# Fitting an antibody to a helical surface of an ArnR1-like protein

This site poses a mixed chemical problem: nonpolar side chains, which favor burial, lie beside charged ones, which need water or a polar partner. The target is an archaeal ArnR1-like winged helix-turn-helix domain-containing protein, and the binder is an antibody Fv. All structures here are predicted, and every binding outcome is computed from them rather than measured.

Target sequence: MKRRPNVLIMMELLELVIREPRGPTRLAQAANLNYQRCDEFIRMLSERGLIARDVREGHETYAATPKGVSLFMRWAEIFEELHLS

Starting design: VH: QVQLVQSGGEVKKPGASVKVSCKASGYPFTLFRFSWVRQAPGQGLEWMGWISADDGKTNYEQKFQGRVTMTTDTSTGTAYMELRSLTSDDTAVYYCARRFNVRVPGLSPLEAQVWGQGTTVTVSS VL: DIQLTQSPDSLAVSLGERATINCKSSQSLFDSDEQKNYLAWYQQKPGQPPKLLIYWASTRASGVPDRFSGSGSGTDFTLTISSLQAEDVAVYYCQQYLSDPWTFGGGTKVDIK

Folding the sequences together gives this model.
């Protein structure tokens, strides 16, 4: 099987947290990633301001930001156009 | 500005049913909630309810409970509204509108809201 | 249910003059978690769907001209058209989206004097 390009993984993770905030364990499971690799992508998304970390009652979750939603929607438009051709 | 494409106008007899379609883009269809709003001739806007495209959950206005069924088809990116037991009081233009069904702090539910062109349903004997 | 009352029911304004439409809510539309008022303004022309102008009481939707502005908080809101144009002849609706059922004001018809 072909390895998923990093940009596709980042967009999959971003979509998951747009739907609802998620902890890193559930995010790794949903994206079929090991925890270390998922943590690297979380860091990349966080550094770009696309997701934000929230810690409540000792539990870490990540939620999308409005910037992250905007970027994802532009990506989705490109993806839709490619499928229509 | 992208519009949702609704099915064409219909003329119905009292007691019949009507099913209106609302075609949206396929991806990311499941990020949206679809609301149905109607407008009788010369009247204001009346909210009927919504359906969530991700899990099919609905919320119907009490007035329509028992007479309306809202559904989605994710494979075609289409939302549907069926209204049963029609009377002349149901003569209206029926609009669909989409909005985000997501949980993002600081994002308005109306961000990326889009309306269909409307479907005229006329109920006459 | 949250009731919205618009005033006036109709308004005639000379070209280039200011038009002001008010919307009063039966309950506060302010959400303390988001620090936002869940009030929107729509423009509707004959034979067309409503067009979103303003959301969060004061944020212009994409592509909406600068002459449209929203203000207010809590229960009292205002839509202002700073310099009325011919294409602004329409019915304007306020809408709350704080809770289901979403409700609309009765509308304000704006005409050229």
């Amino acid at each position: 099987m072909k390895r998923r390009p990093n940009v596709l993984i980042m967009m999959e993770l971003l979509e998951l947290v747009i739907r609802e905030p998620r902890g890193p364990t559930r995010l790794a499971q949903a994206a079929n990633l090991n925890y270390q690799r998922c943590d690297e992508f979380i860091r990349m998304l966080s550094e770009r301001g696309l997701i934000a970390r929230d810690v409540r009652e000792g539990h870490e979750t990540y939620a999308a930001t409005p910037k992250g939603v905007s970027l994802f929607m532009r990506w989705a438009e490109i993806f839709e156009e490619l499928h229509l051709s | 500005q992208v519009q949702l494409v609704q099915s064409g106008g219909e003329v119905k007899k009292p007691g019949a049913s009507v099913k209106v379609s609302c075609k949206a883009s396929g991806y990311p269809f499941t990020l949206f909630r679809f609301s149905w709003v109607r407008q009788a001739p010369g009247q204001g806007l009346e909210w009927m309810g919504w359906i969530s495209a991700d899990d099919g959950k609905t919320n119907y206005e009490q007035k329509f409970q028992g007479r309306v069924t809202m559904t989605t088809d994710t494979s075609t990116g289409t939302a549907y509204m069926e209204l049963r037991s029609l009377t002349s009081d149901d003569t209206a233009v029926y609009y669909c509108a989409r909005r985000f069904n997501v949980r993002v702090p600081g994002l308005s539910p109306l961000e990326a809201q889009v309306w269909g062109q409307g479907t005229t349903v006329t109920v006459s004997s | 249910d949250i009731q919205l009352t618009q005033s006036p029911d109709s308004l005639a304004v000379s070209l280039g003059e200011r038009a002001t439409i008010n919307c009063k809510s039966s309950q506060s539309l302010f959400d303390s978690d988001e620090q936002k008022n869940y009030l929107a303004w729509y423009q509707q022309k004959p034979g067309q769907p409503p067009k979103l102008l303003i959301y969060w009481a004061s944020t212009r939707a994409s592509g909406v001209p600068d002459r449209f502005s929203g203000s207010g908080s809590g229960t009292d809101f205002t839509l202002t058209i700073s310099s009325l144009q011919a294409e602004d002849v329409a019915v304007y609706y306020c809408q709350q989206y704080l809770s289901d059922p979403w409700t609309f004001g009765g509308g304000t018809k704006v005409d050229i004097k």

The prefixes H: and L: mark the antibody's heavy and light chains; unprefixed residues belong to the target. Numbering is sequential along each chain.

The mostly helical site includes nonpolar Ile18, Pro66, Val69, Phe72 and Met73, and charged Glu15, Arg19 and Glu80. The starting design meets it with two heavy-chain loops, CDR-H1 and CDR-H3. Each candidate is made from, and compared with, the parent sequence, meaning the best design so far.

## Candidate 1: serine in place of H:Val104

Does serine here make the antibody stick better to the target?

Result: No, it makes predicted binding worse.

The CDR-H3 valine rests against Ala64, Thr65, Pro66 and Val69. With serine, no reliable binding arrangement emerges, perhaps because a small polar side chain covers this patch poorly. Valine stays.

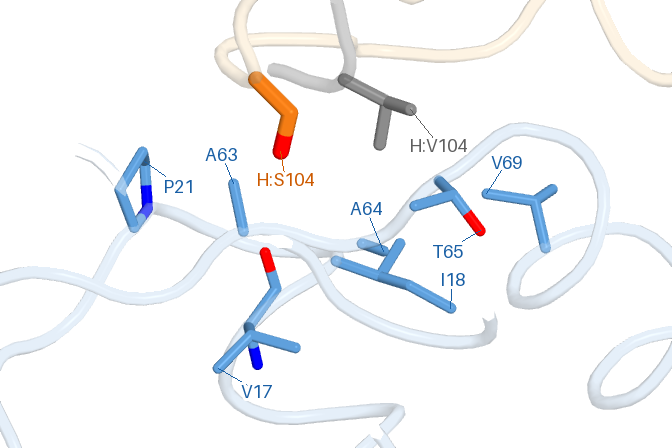
Serine in place of H:Val104 near Ala64, Thr65 and Val69, with the old side chain gray, the new one orange and target residues blue. Throughout, dashed lines are the polar contacts of just the one model drawn; a bond that most other predictions lack is treated as absent in the text.

## Candidate 2: threonine in place of H:Pro28

Is the binder improved by threonine at this CDR-H1 position?

Result: It appears so; predicted binding improves.

Proline touches Phe72, Met73 and Ala76. Threonine keeps only Met73, and H:Tyr27 loses its hydrogen bond to Glu15, so the contacts do not explain the gain. Removing proline's ring may let the backbone settle more comfortably. Threonine enters the parent sequence.

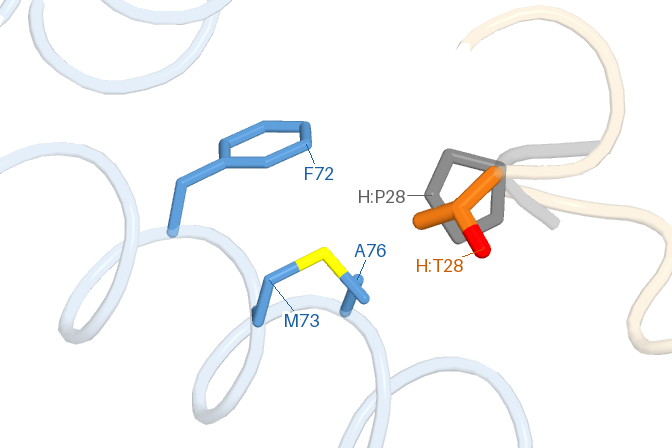
Threonine in place of H:Pro28, with Phe72, Met73 and Ala76.

## Candidate 3: serine in place of H:Leu31, lysine in place of H:Pro105

Does this pair sacrifice binding strength?

Result: Yes, a great deal of predicted strength is sacrificed.

Leucine lies against Arg19 and Phe72, whereas proline only grazes Ala64 and Pro66. The candidate cannot be placed on the target with confidence. Lost leucine packing is a plausible cause, though neither substitution is tested alone. Both are dropped.

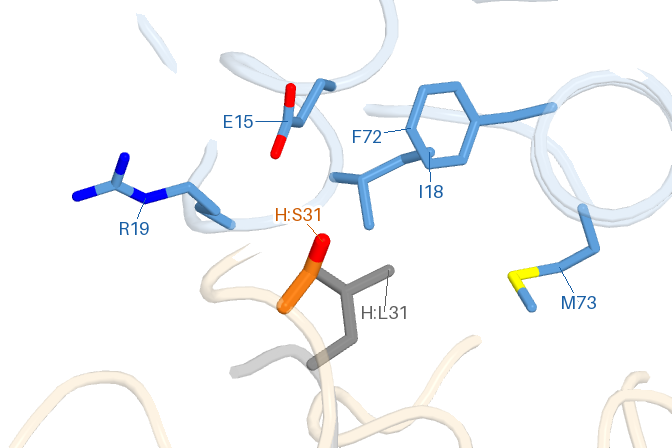
Serine in place of H:Leu31, with Ile18, Arg19, Phe72 and Met73.

## Candidate 4: histidine in place of H:Gly26

Is histidine here likely to harm binding?

Result: No, it is predicted to be beneficial.

Glycine, in CDR-H1, scarcely reaches Glu80, while histidine forms a backbone hydrogen bond to it. Since glycine is unusually flexible, the benefit may come from steadying the loop more than from histidine's particular chemistry. Histidine is carried forward.

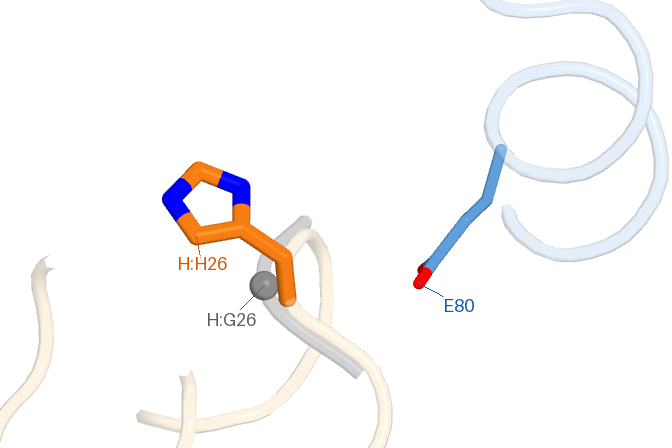
Histidine in place of H:Gly26, with Glu80.

## Candidate 5: tyrosine in place of H:His26, phenylalanine in place of H:Tyr27

Do these substitutions make the antibody stick better?

Result: No, predicted binding stays roughly where it was.

Both positions keep their backbone hydrogen bonds to Glu80. The ring at H:27 still meets Phe79 and now also leans on Glu80. Backbone bonding can survive a change of side chain, which may explain the tolerance. The parent sequence is unchanged.

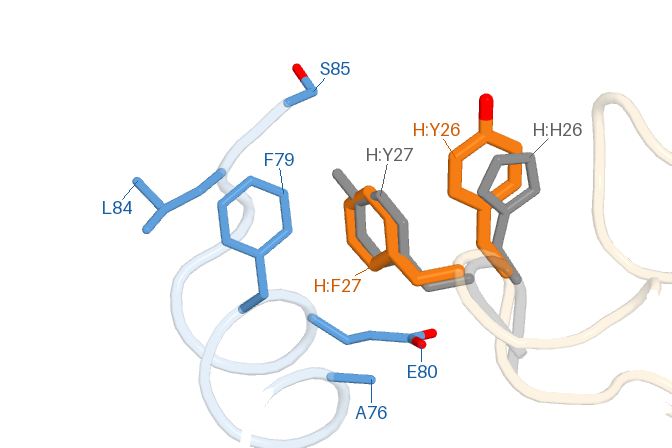
Tyrosine in place of H:His26 and phenylalanine in place of H:Tyr27, with Ala76, Phe79 and Glu80.

## Candidate 6: methionine in place of H:Phe100, tryptophan in place of H:Val102

Is the binder improved by this CDR-H3 pair?

Result: It appears not; modelled binding worsens.

Methionine retains Met73 but gives up Val69. Tryptophan trades valine's Ile18 contact for packing against Arg19 and a hydrogen bond to that residue's backbone. H:Asp54 gains a salt bridge to Arg19, while H:Val104 loses Ala64. The polar gains apparently fail to repay the lost nonpolar packing, and neither substitution is kept.

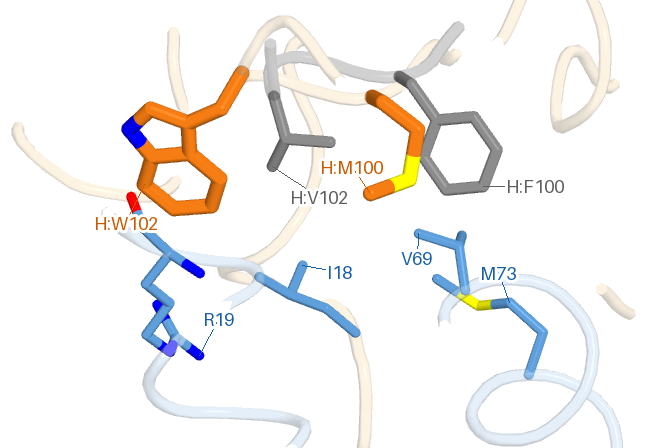
Methionine in place of H:Phe100 and tryptophan in place of H:Val102, with Ile18, Arg19, Val69 and Met73.

## Candidate 7: aspartate in place of H:Leu107

Does aspartate here sacrifice binding strength?

Result: Yes, predicted strength falls sharply.

This CDR-H3 leucine covers Pro66 and Val69; aspartate reaches only Pro66. H:Val102 loses Ile18 and H:Val104 loses Ala64, although H:Leu31 and H:Phe100 pick up Ile18 and H:Asp54 pairs with Arg19. Stripping water from a carboxylate beside nonpolar residues is probably costly. Leucine stays.

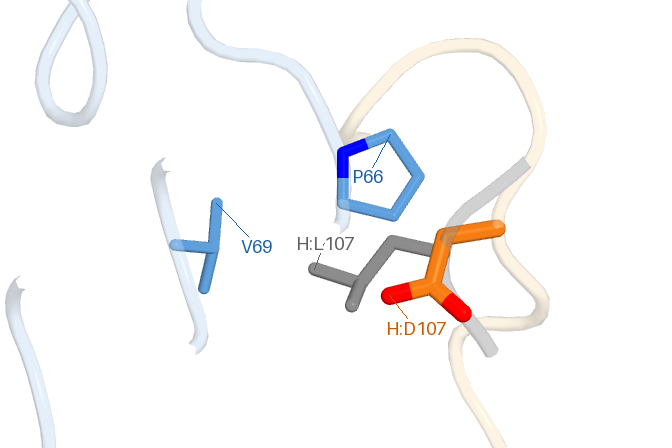
Aspartate in place of H:Leu107, with Pro66 and Val69.

## Candidate 8: leucine in place of H:His26, phenylalanine in place of H:Tyr27, glycine in place of H:Leu31, aspartate in place of H:Phe32

Is this reworking of CDR-H1 likely to harm binding?

Result: Yes, it is predicted to be very harmful.

In the parent sequence, these residues hydrogen-bond to Glu80 and touch Phe79, Arg19, Phe72 and Met73. The candidate yields no dependable complex. Since candidate 5 tolerates changes at H:26 and H:27, suspicion falls on the hydrophobic side chains removed from H:31 and H:32, without proof. Nothing is kept.

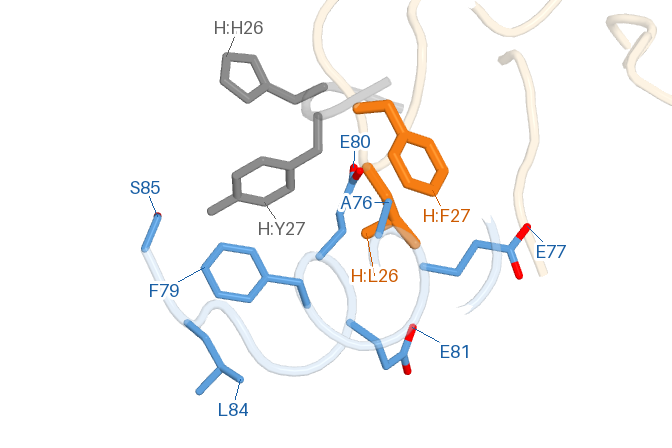
Leucine in place of H:His26 and phenylalanine in place of H:Tyr27, overlaid on the earlier design's pose, with Phe79 and Glu80.

## Candidate 9: asparagine in place of H:His26, alanine in place of H:Thr28, tryptophan in place of H:Pro105, glutamate in place of H:Leu107

Does this combination make the antibody stick better?

Result: No, it makes predicted binding far worse.

The original residues engage Glu80, Met73, Pro66 and Val69, but the candidate's placement is too uncertain to assign new contacts. An acid at H:107 echoes candidate 7, though any of the substitutions could contribute. The parent sequence stands.

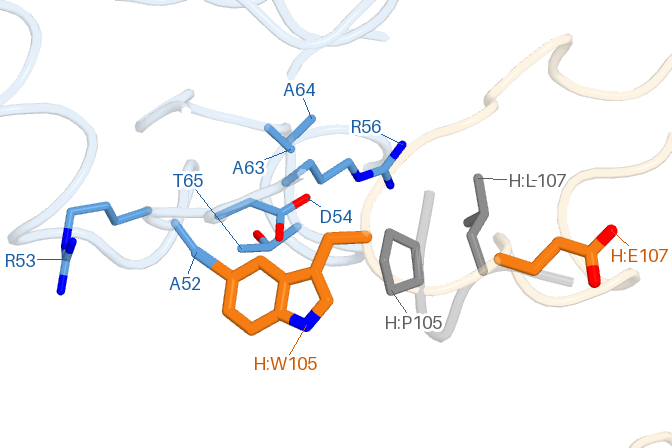
Tryptophan in place of H:Pro105 and glutamate in place of H:Leu107, with Arg53, Arg56, Ala64 and Thr65.

## Candidate 10: glutamate in place of H:Asp54, phenylalanine in place of H:Val102

Is the binder improved by these larger side chains?

Result: It appears so; computed binding improves.

Aspartate, in CDR-H2, has no stable partner on the target, whereas the longer glutamate forms a salt bridge with Arg19. Phenylalanine keeps Ile18 and extends to Val69, which H:Val104 releases. Charge pairing, broader nonpolar coverage or both could account for the gain. Both substitutions are carried forward.

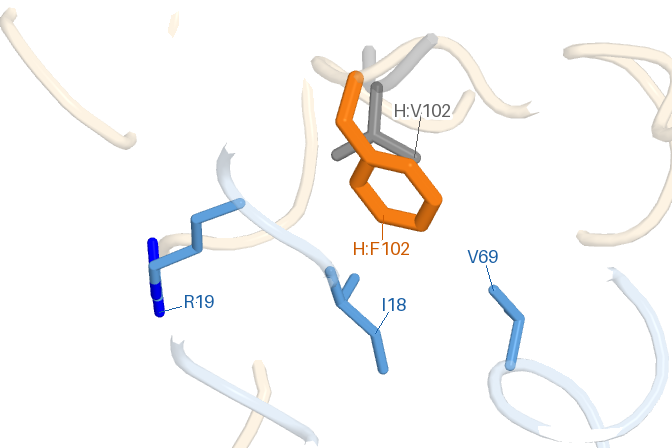
Phenylalanine in place of H:Val102, with Ile18, Arg19 and Val69.

## Candidate 11: isoleucine in place of H:Leu107

Does isoleucine here sacrifice binding strength?

Result: No, predicted strength is about the same.

Like leucine, isoleucine covers Pro66 and Val69. Nearby, H:Phe102 gains Arg19, H:Val104 exchanges Pro66 for Val69, and H:Phe100 loses Val69. Set against the acidic replacements, this suggests that hydrophobic character matters more than branching. The parent sequence keeps leucine.

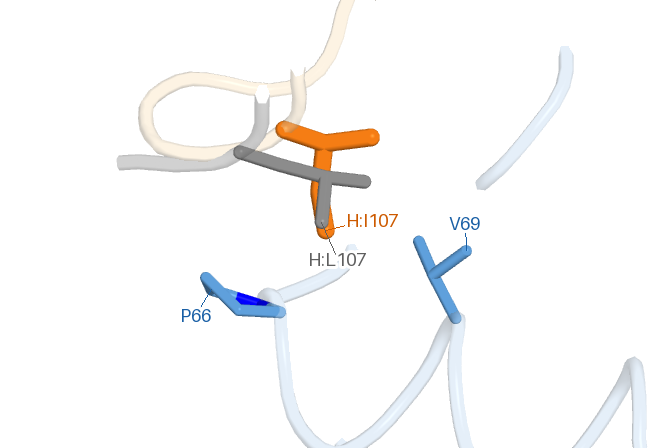
Isoleucine in place of H:Leu107, with Pro66 and Val69.

## Candidate 12: arginine in place of H:Tyr27, serine in place of H:Arg99, glycine in place of H:Ala112, serine in place of L:Asp100

Is this set likely to harm binding?

Result: No, the prediction is a benefit.

Arginine gives up tyrosine's packing against Trp75 and Phe79, keeps Ala76 and the backbone bond to Glu80, and adds a salt bridge to Glu15. H:Leu31 and H:Phe102 both gain Met73. The other substituted positions make no lasting target contact before or after. The salt bridge is an attractive explanation, but indirect effects on loop shape remain possible. The whole set joins the parent sequence.

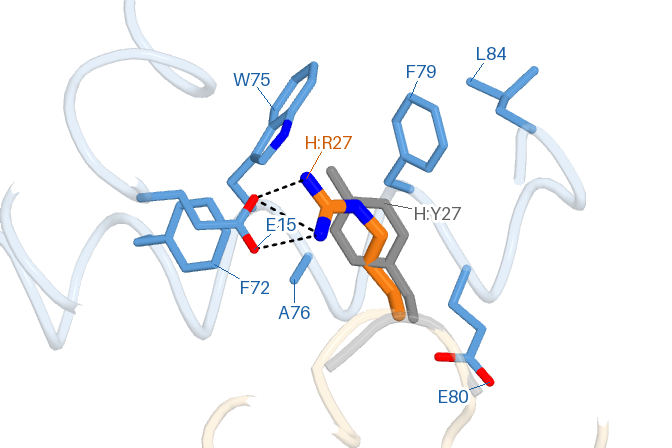
Arginine in place of H:Tyr27, with Glu15, Trp75, Ala76, Phe79 and Glu80.

## Candidate 13: methionine in place of H:Phe102

Does methionine here make the antibody stick better?

Result: No, it makes modelled binding worse.

Phenylalanine spans Ile18, Val69 and Met73, while methionine touches Ile18 and Arg19. H:Phe100 gains Ile18, but H:Thr30 loses its backbone hydrogen bond to Arg19 and H:Val104 loses Pro66. A broad, rigid ring seems to fit this patch better than a flexible chain. Phenylalanine stays.

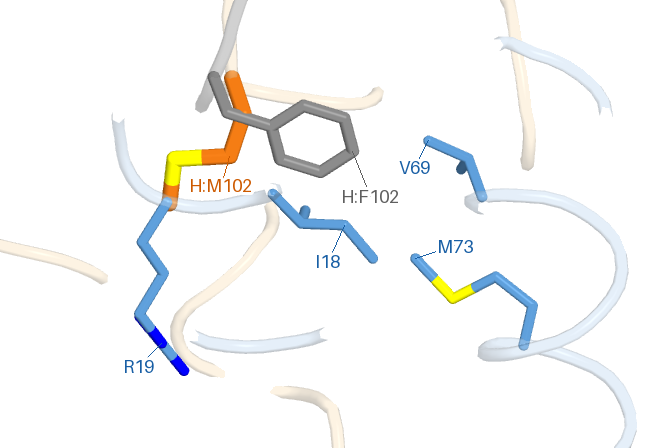
Methionine in place of H:Phe102, with Ile18, Arg19, Val69 and Met73.

## Candidate 14: serine in place of both H:Leu31 and H:Glu54

Is the binder improved by these serines?

Result: It appears not; predicted binding worsens greatly.

Leucine now sits against Arg19, Phe72 and Met73, while glutamate only brushes Arg19. The candidate finds no convincing position on the target. As in candidate 3, removing leucine is the likelier cause, though again it is not isolated. Both serines are discarded.

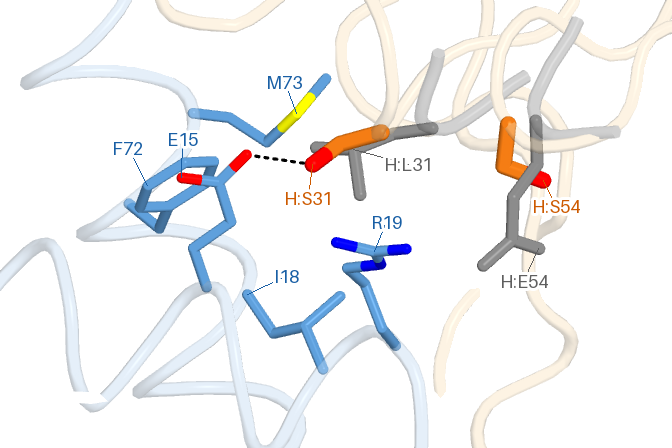
Serine in place of H:Leu31 and H:Glu54, with Arg19, Phe72 and Met73.

## Candidate 15: arginine in place of L:Tyr38, threonine in place of L:Pro101

Does this light-chain pair sacrifice binding strength?

Result: No, computed strength is essentially preserved.

Neither position, in CDR-L1 and CDR-L3 respectively, consistently touches the target before or after. H:Leu31 and H:Phe102 lose Met73 without evident cost. The parent sequence is retained.

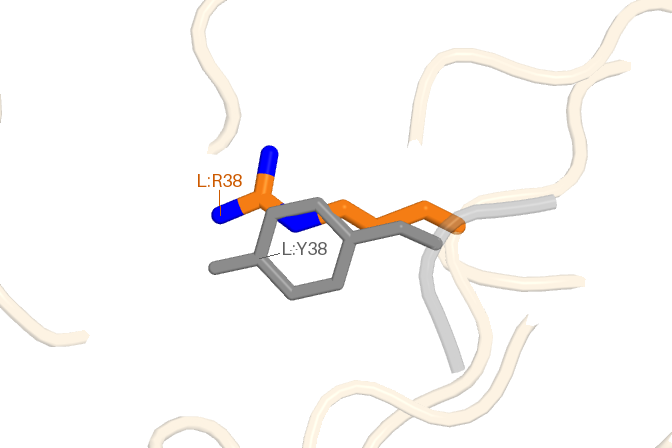
Arginine in place of L:Tyr38, with no target residue close enough to draw.

## Candidate 16: arginine in place of L:Tyr38

Is this arginine alone likely to harm binding?

Result: No, it is predicted to be neutral.

Like tyrosine, arginine finds no steady target partner, which probably explains the indifference. H:Leu31 and H:Phe102 again lose Met73, while H:Arg27 adds packing against Glu80. Tyrosine stays.

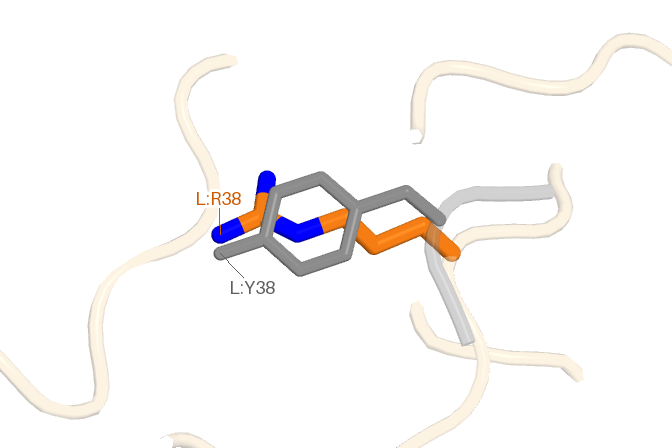
Arginine in place of L:Tyr38, with no target residue within drawing range.

## Candidate 17: alanine in place of H:Thr28

Does alanine here make the antibody stick better?

Result: No, it weakens predicted binding.

Threonine rests on Met73, whereas alanine only skims Met73 and Ala76. H:His26 also loses its backbone bond to Glu80, and H:Arg27 its salt bridge to Glu15. Threonine outperforms both proline and alanine, perhaps because it offers enough bulk to position the loop without a constraining ring. It is retained.

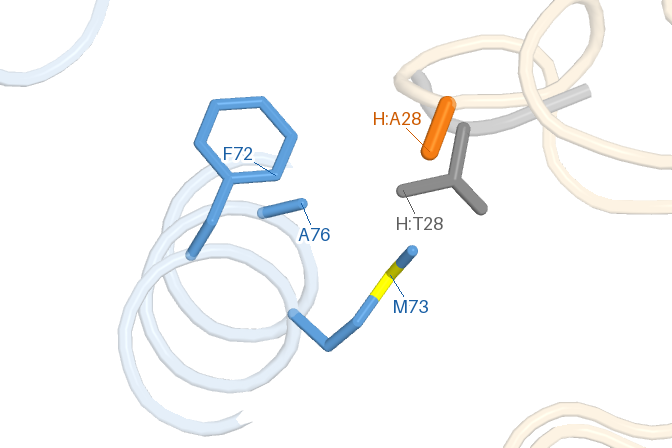
Alanine in place of H:Thr28, with Phe72, Met73 and Ala76.

## Candidate 18: tryptophan in place of H:Phe32, lysine in place of H:Pro105

Is the binder improved by this pair?

Result: It appears not; predicted binding hardly changes.

Tryptophan preserves the aromatic contact with Met73, and lysine, like proline, just grazes Pro66. H:Arg27 adds packing against Glu80. Tolerance of lysine here further implicates the loss of H:Leu31 in candidate 3. Neither substitution is adopted.

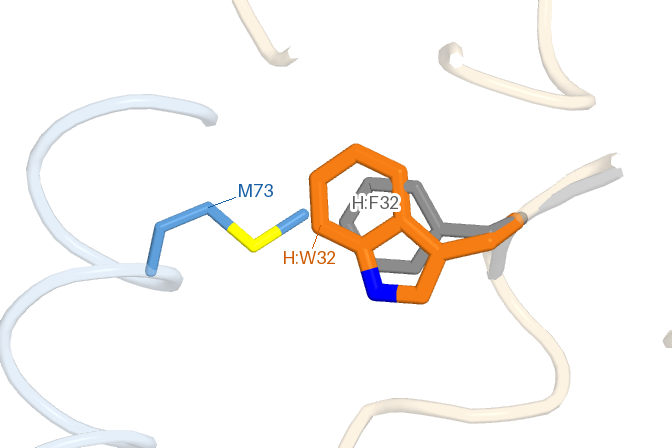
Tryptophan in place of H:Phe32, with Met73.

## The resulting design

Candidate 12 is the overall best, with a confidently modelled interface and far better predicted binding than the start. It carries H:His26, H:Arg27, H:Thr28, H:Glu54, H:Ser99, H:Phe102, H:Gly112 and L:Ser100.

Final design: VH: QVQLVQSGGEVKKPGASVKVSCKASHRTFTLFRFSWVRQAPGQGLEWMGWISAEDGKTNYEQKFQGRVTMTTDTSTGTAYMELRSLTSDDTAVYYCARSFNFRVPGLSPLEGQVWGQGTTVTVSS VL: DIQLTQSPDSLAVSLGERATINCKSSQSLFDSDEQKNYLAWYQQKPGQPPKLLIYWASTRASGVPDRFSGSGSGTDFTLTISSLQAEDVAVYYCQQYLSSPWTFGGGTKVDIK

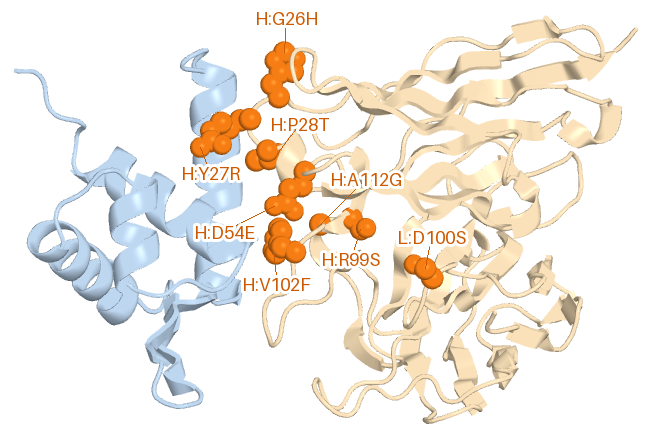
The whole final complex, with the target pale blue, the binder pale orange and side chains that differ from the start as orange spheres.

## What this target wants from a binder

The predictions favor hydrophobic coverage of Ile18, Pro66, Val69, Phe72 and Met73. CDR-H3 supplies phenylalanine at H:100 and H:102, valine at H:104, and leucine or isoleucine at H:107. CDR-H1 adds leucine at H:31 and an aromatic ring at H:32.

For the charged residues, they favor arginine at H:27 facing Glu15 and backbone hydrogen bonds from H:26 and H:27 to Glu80, apparently supported by threonine at H:28. H:Thr30 hydrogen-bonds to Arg19, while the H:Glu54 salt bridge does not persist in the final design. The light chain makes no steady contact.

The predictions argue against serine at H:104, an acid at H:107, methionine at H:102, and alanine or proline at H:28. Serine or glycine at H:31 also looks risky, although each appears only alongside other substitutions. Across these candidates, a new salt bridge accompanies better predicted binding only when the central nonpolar packing is largely preserved.